A binder at this site must cover hydrophobic side chains and exposed loop backbone while also accommodating an acidic helix and a nearby arginine. The target is a bacterial Activator of Hsp90 ATPase homologue 1/2-like C-terminal domain-containing protein, and the binder is a three-helix minibinder of 74 residues. All structures and binding outcomes here are predictions, not measurements.

Target sequence: MAEHAARHQVCVRHTIGAPAAEVFDAWLDANLLAQWMKTRAFTHATAECDAREGGAFEIVMHAPDGAIHHSGQYLTIDRPHKLVFTWRSPATGQRDSLVTVEFFGHAGSTEVVVTHRQLPGQTYESHIDGWGDVLILLAQLLPH

Starting binder: MEEPLERIESRYEFAIMMYNQNKKKDPNSKKVKDYKKMIKELKKLIKEFKKNPSEEKVKKFKEIKEKYKHLLNI

Here is the predicted structure of the unmutated complex.
Amino acid sequence: MAEHAARHQVCVRHTIGAPAAEVFDAWLDANLLAQWMKTRAFTHATAECDAREGGAFEIVMHAPDGAIHHSGQYLTIDRPHKLVFTWRSPATGQRDSLVTVEFFGHAGSTEVVVTHRQLPGQTYESHIDGWGDVLILLAQLLPH
Amino acid sequence: MEEPLERIESRYEFAIMMYNQNKKKDPNSKKVKDYKKMIKELKKLIKEFKKNPSEEKVKKFKEIKEKYKHLLNI
């Protein structure tokens, strides 16, 4: 039986073949974000970020049938261990939600754990798949 | 890991939310038509799953998600 928190949060993990600092930095670099921060629904992304605690970001995912805006604010930037930011999009019901990303380095690889909280209950299954897509693209971007 | 029916129901409800949002913006768009189709397919699968759960129906859910992968948003 799933806990009640599971309806309002998602946890997705992926191991990336790069050191923790490199993987962490890809979340705060607008040029890198534009390359990997999207699902398979989109052809490309554009990003702007003020990569400091309290700084805002915008990520726009583009497809032939339109663009989807994602926005938020960095709350914690603890390089290279932990990143916390808010996340708002049509897929969150246009409501602020909370994303925590943790980075666990192991022998030149990094396990990335994305925990997305405060999601509307109907959105959790889509965010499991969506963060899965996003992390696969990040892993493809950073192989060494 | 959550039960398969709960995951299917969540995606069904998500598709309804996204349909309603997109319908407000452009009621005649291909995206609105695709959400409507996805909702219909998921509703049918939910009824079939409740009647007789099976691994084949879990596979069908994955096929529906792949068919409509262009609708996956975060």

Every substitution is made in the binder and compared with the baseline, the best design so far, which is initially the starting sequence.

Changing isoleucine 74 to glutamine sends computed binding sharply down. This C-terminal residue originally packs against target Met61, Trp87 and Trp131, among others. The variant has no reliable bound model, probably because a polar amide suits these hydrophobic neighbours poorly.

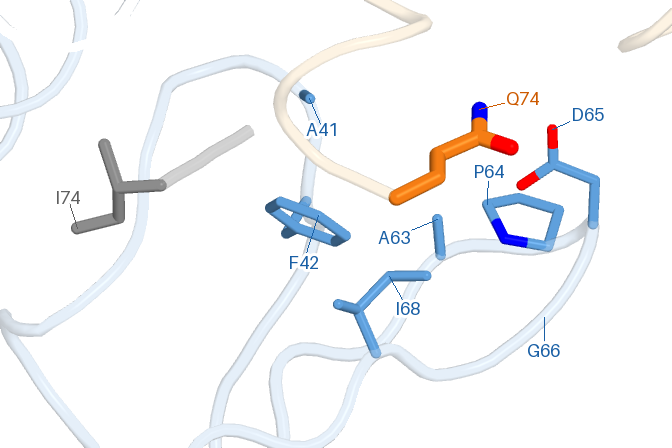
Isoleucine 74 to glutamine, overlaid on the baseline pose near target Phe42 and Ile68, with the old side chain gray, the new one orange and target residues blue. The close-ups each come from a single predicted structure, whose polar contacts are dashed; only those that persist from model to model count as bonds in the text.

With phenylalanine 61 to alanine, the design ranks far worse. The ring, on helix 3, lies against target Glu125, and without it the binder cannot be placed with confidence. It may also support the binder's own helical packing.

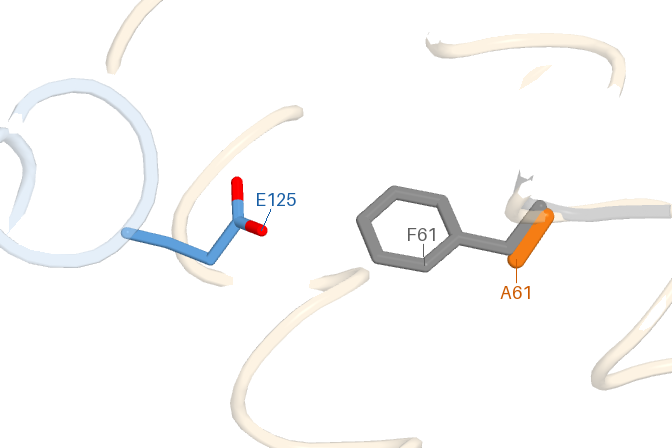
Phenylalanine 61 to alanine, overlaid on the baseline pose beside target Glu125.

Arginine 11 to serine is expected to hurt binding. From helix 1, arginine forms salt bridges with target Glu125 and Asp129 and packs against Ser126. Serine, short and uncharged, only grazes Glu125, and a new backbone hydrogen bond from binder Asn73 to target Ser126 evidently does not compensate.

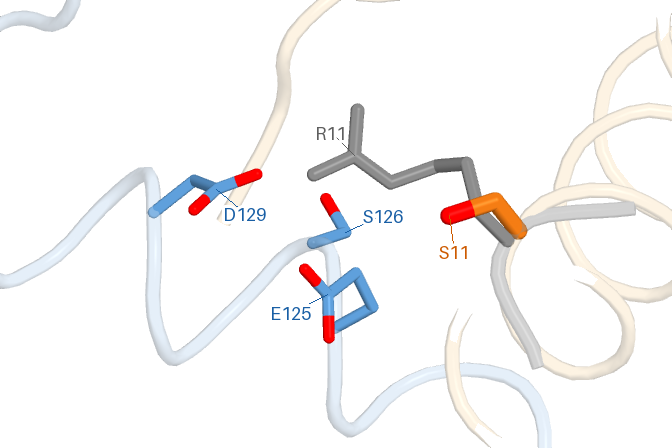
Arginine 11 to serine, with target Glu125, Ser126 and Asp129.

Combining methionine 17 to glutamine with phenylalanine 61 to leucine lowers computed binding greatly. In the baseline, the helix 1 methionine covers target Ala91, Gly93 and Thr123, and the ring meets target Glu125. No dependable pose remains, and either the added polarity or the missing ring could be responsible.

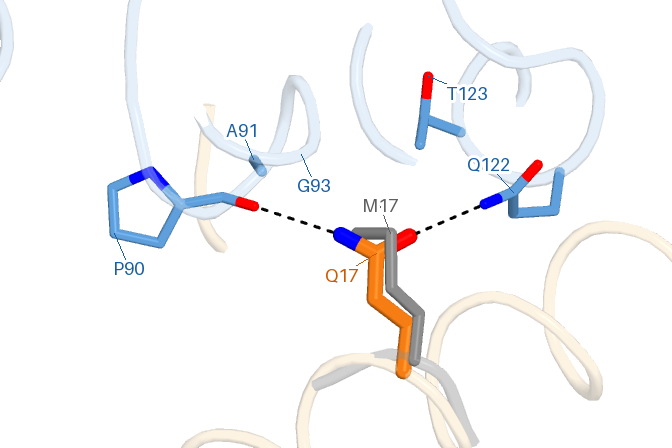
Methionine 17 to glutamine, with target Ala91, Gly93 and Thr123.

The design carrying glutamate 2 to tyrosine and isoleucine 74 to tyrosine ranks far worse. The glutamate only brushes target Tyr124, whereas the isoleucine is extensively packed. A large ring may not fit in its place, but the placement is uncertain and the two effects cannot be separated.

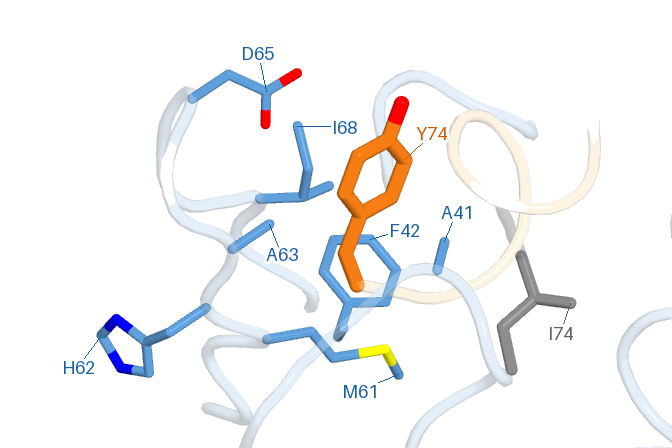
Isoleucine 74 to tyrosine, overlaid on the baseline pose near target Phe42, Met61 and Ile68.

Leucine 72 to valine leaves computed binding about level, and leucine stays. In the C-terminal loop, valine keeps the backbone hydrogen bond to target Thr39 and the packing on Asp129 but gives up packing on Thr39, Ser126 and Gly130. Leucine's extra reach apparently adds little.

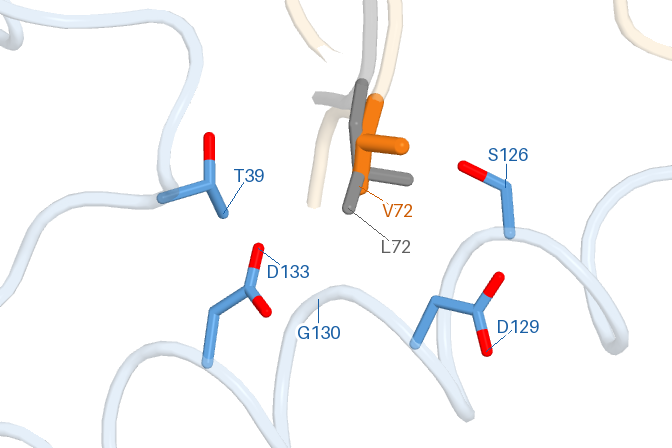
Leucine 72 to valine, with target Thr39, Ser126, Asp129 and Gly130.

When methionine 18 to leucine accompanies glutamate 56 to alanine, computed binding falls steeply. Both side chains at position 18 pack on target Pro90, and neither at position 56, on helix 3, makes a lasting target contact. The contacts do not explain the loss.

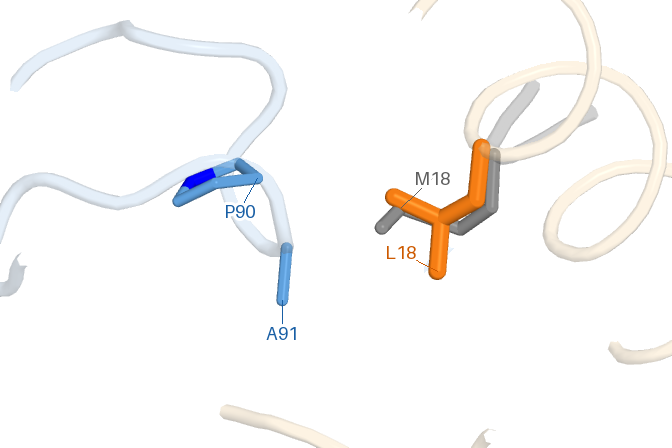
Methionine 18 to leucine, with target Pro90 and Ala91.

Phenylalanine 61 to asparagine is expected to hurt considerably. Asparagine has no persistent target contact, binder Lys65 loses its salt bridge to target Glu125, and binder Arg11 stops packing on target Ser126. Although other contacts appear, the pattern suggests that the large ring helps position its charged neighbours.

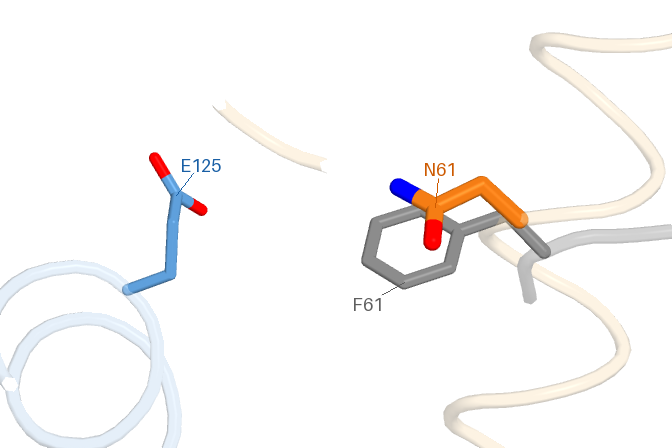
Phenylalanine 61 to asparagine, with target Glu125.

Substituting phenylalanine 14 to proline gives a design that ranks far worse. The ring normally spans target Ala91, Thr123 and Ser126. Proline removes that surface and probably distorts helix 1, and no credible complex emerges.

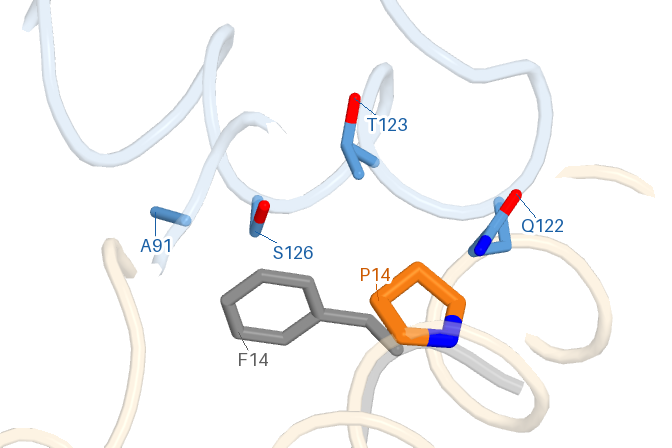
Phenylalanine 14 to proline, overlaid on the baseline pose near target Ala91, Thr123 and Ser126.

Computed binding drops heavily with glutamate 2 to tryptophan. The bound pose becomes uncertain, which the faint original contact with target Tyr124 does not account for. Even a peripheral position need not tolerate a bulky aromatic.

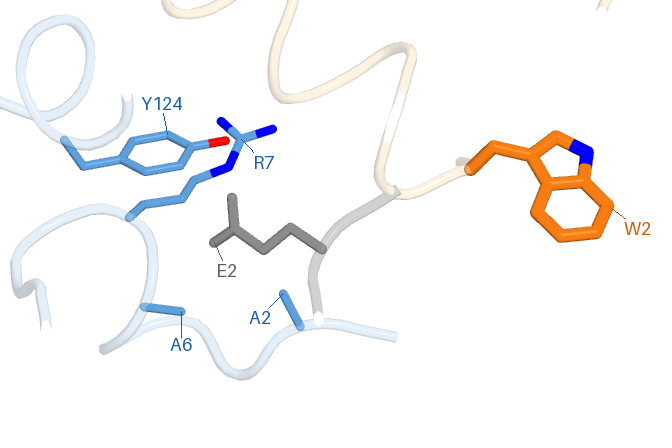
Glutamate 2 to tryptophan, overlaid on the baseline pose near target Arg7 and Tyr124.

For glutamine 21 to valine, the ranking is far worse. This helix 1 glutamine packs on target Pro90 and hydrogen-bonds to its backbone. Valine's side chain cannot make that bond and is less favourable in a helix, either of which may explain why no convincing pose is found.

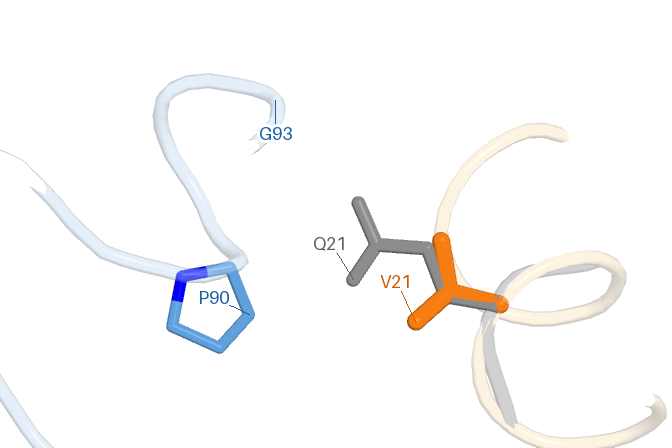
Glutamine 21 to valine, overlaid on the baseline pose near target Pro90 and Gly93.

Lysine 65 to aspartate is expected to weaken binding severely. Lysine reaches from helix 3 to form salt bridges with target Glu125 and Asp129. Reversing its charge probably turns attraction into repulsion, and the binder no longer docks reliably.

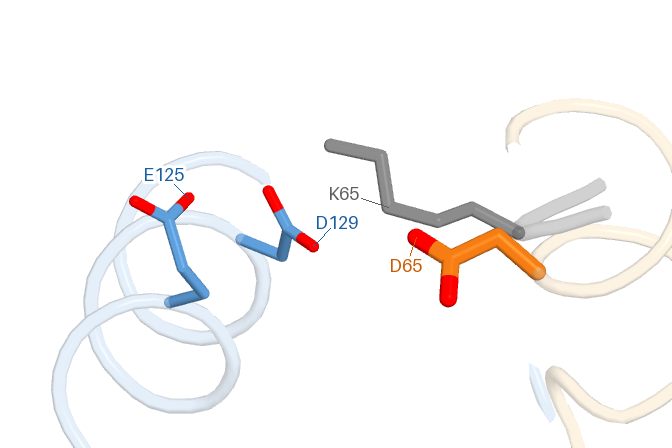
Lysine 65 to aspartate, with target Glu125 and Asp129.

With leucine 72 to glutamine, computed binding goes up, and this design becomes the baseline. Glutamine retains the backbone hydrogen bond and packing with target Thr39 and adds hydrogen bonds to both the side chain and backbone of target Ser126. Binder Asn73 also gains a backbone bond to that serine. An amide seems to use this polar spot better than leucine or valine does.

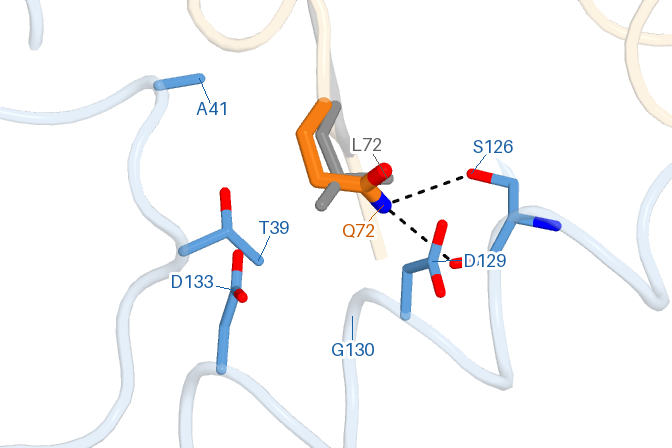
Leucine 72 to glutamine, with target Thr39, Ser126 and Asp129.

Together, glutamate 6 to aspartate and asparagine 73 to valine rank better, and both are carried forward. On helix 1, glutamate scarcely reaches target His4, whereas aspartate forms a salt bridge with target Arg7 and hydrogen bonds with target Tyr124. Valine exchanges the backbone bond to target Ser126 for hydrophobic packing on target Phe42 and Ala91. Either or both could supply the gain.

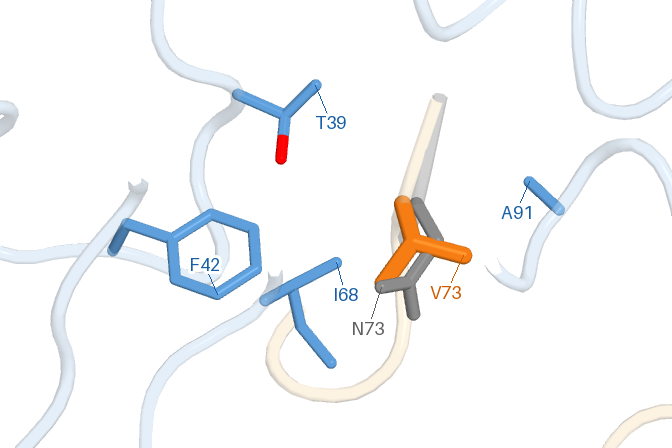
Asparagine 73 to valine, with target Phe42, Ile68 and Ala91.

Serine 10 to asparagine makes no appreciable difference to the ranking and is not kept. Serine, on helix 1, hydrogen-bonds to the backbone of target Gln122 and Glu125; asparagine bonds to that of Gly121, Tyr124 and Glu125. Binder Asp6 meanwhile loses its salt bridge to target Arg7, so gains and losses may cancel.

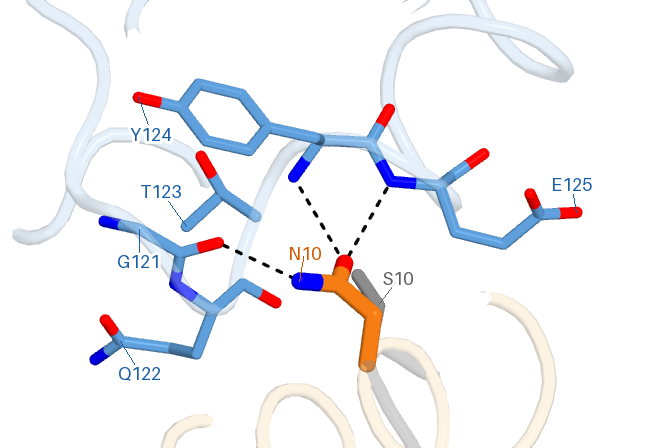
Serine 10 to asparagine, with target Gly121, Gln122, Tyr124 and Glu125.

Changing glutamine 72 to tyrosine brings computed binding far down. Tyrosine keeps the backbone bond to target Thr39 and packs on Arg40 and Asp129, but the hydrogen bonds to target Ser126 disappear. Since leucine and valine also lack these bonds, the ring's bulk probably adds to the cost.

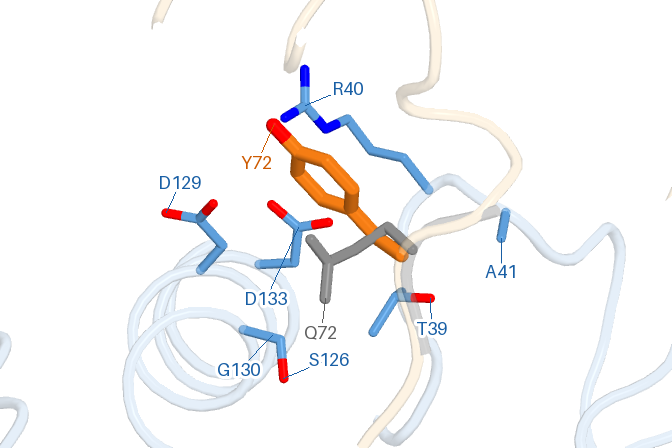
Glutamine 72 to tyrosine, with target Thr39, Arg40, Ser126 and Asp129.

The pair glutamate 3 to alanine and arginine 7 to leucine ranks worse. Position 3 has no stable target contact in either form. Leucine still packs on target Glu125 but cannot replace arginine's salt bridges to Glu125 and Asp129, and binder Asp6 and Ser10 each lose a contact with target Tyr124. The lost charge is a plausible cause, though it is not isolated.

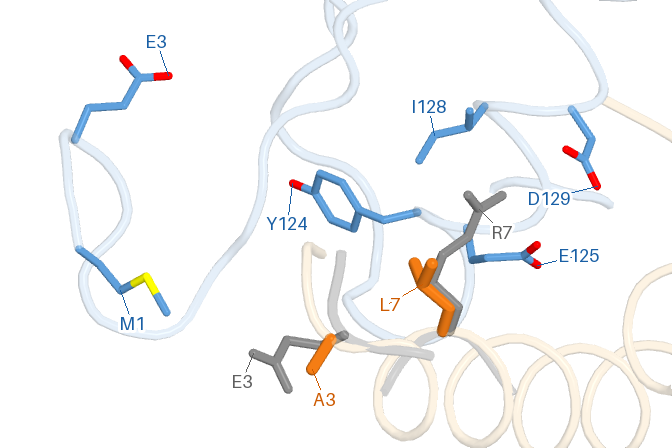
Arginine 7 to leucine and glutamate 3 to alanine, with target Glu3, Tyr124, Glu125 and Asp129.

Lysine 69 to valine is expected to help, and it joins the baseline. Both residues pack from helix 3 against target Arg40, but valine does so without a like charge, probably relieving repulsion. Elsewhere, binder Glu13 gains a salt bridge to target Arg7, while binder Asp6 loses its backbone bond to target Tyr124.

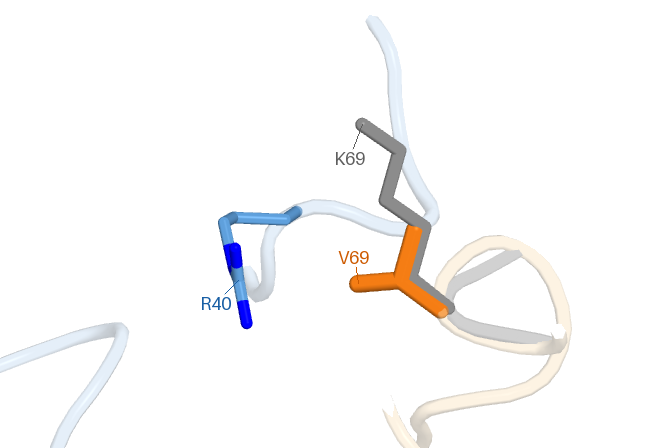
Lysine 69 to valine, with target Arg40.

Computed binding goes down with glutamate 2 to aspartate plus arginine 7 to valine. Position 2 stays clear of the target. In this baseline, binder Arg7 only packs on target Glu125, as valine does, so broken salt bridges are not the explanation. Binder Asp6 and Ser10 lose hydrogen bonds to target Tyr124 and Gln122, respectively, suggesting a disturbance at the start of helix 1 that neither substitution can be assigned alone.

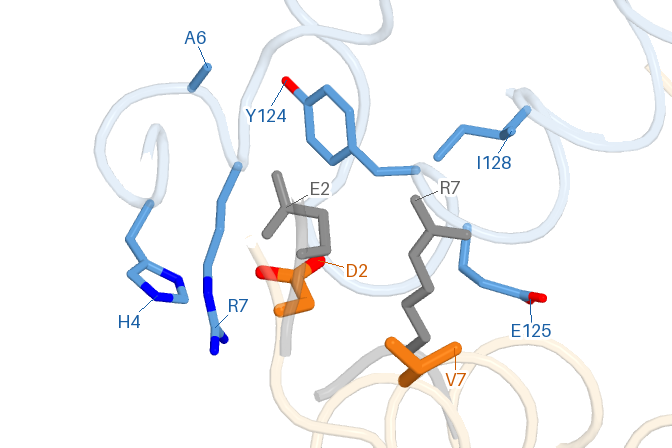
Arginine 7 to valine and glutamate 2 to aspartate, with target Tyr124, Glu125 and Ile128.

The best design overall therefore carries glutamate 6 to aspartate, lysine 69 to valine, leucine 72 to glutamine and asparagine 73 to valine. It ranks far better than the start, and its interface is predicted with confidence.

Final binder: MEEPLDRIESRYEFAIMMYNQNKKKDPNSKKVKDYKKMIKELKKLIKEFKKNPSEEKVKKFKEIKEKYVHLQVI

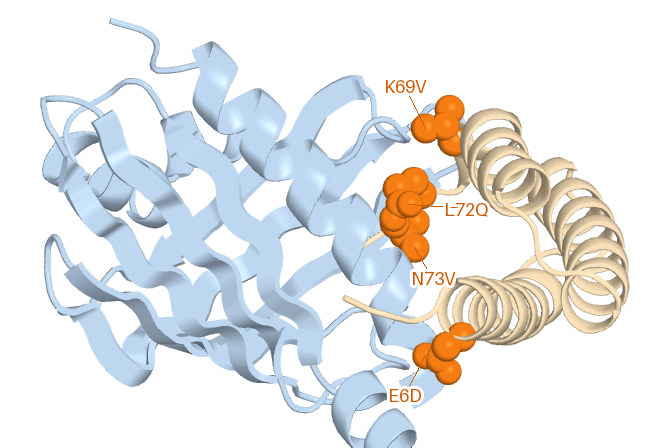
The whole final complex, with the target pale blue, the binder pale orange and side chains that differ from the start as orange spheres.

The predictions favour positive side chains at binder positions 11 and 65, facing target Glu125 and Asp129, with Phe61 alongside and probably Arg7 retained. Along helix 1 they favour binder Phe14 on the target's Ala91 and Thr123 surface, binder Gln21 at the backbone of target Pro90, and a small hydrogen-bonding residue at position 10. At the C-terminal end they favour an uncharged residue at position 69 beside target Arg40, glutamine at 72 for target Ser126, and isoleucine at 74 against target Met61 and Trp131. Binder Asp6, Val73, Met17 and Met18 belong to the preferred interface too, although their evidence comes only from paired substitutions. The predictions disfavour negative charge at binder position 65, smaller side chains at 61, proline at 14, glutamine at 74, and large aromatics at 2, 72 and possibly 74.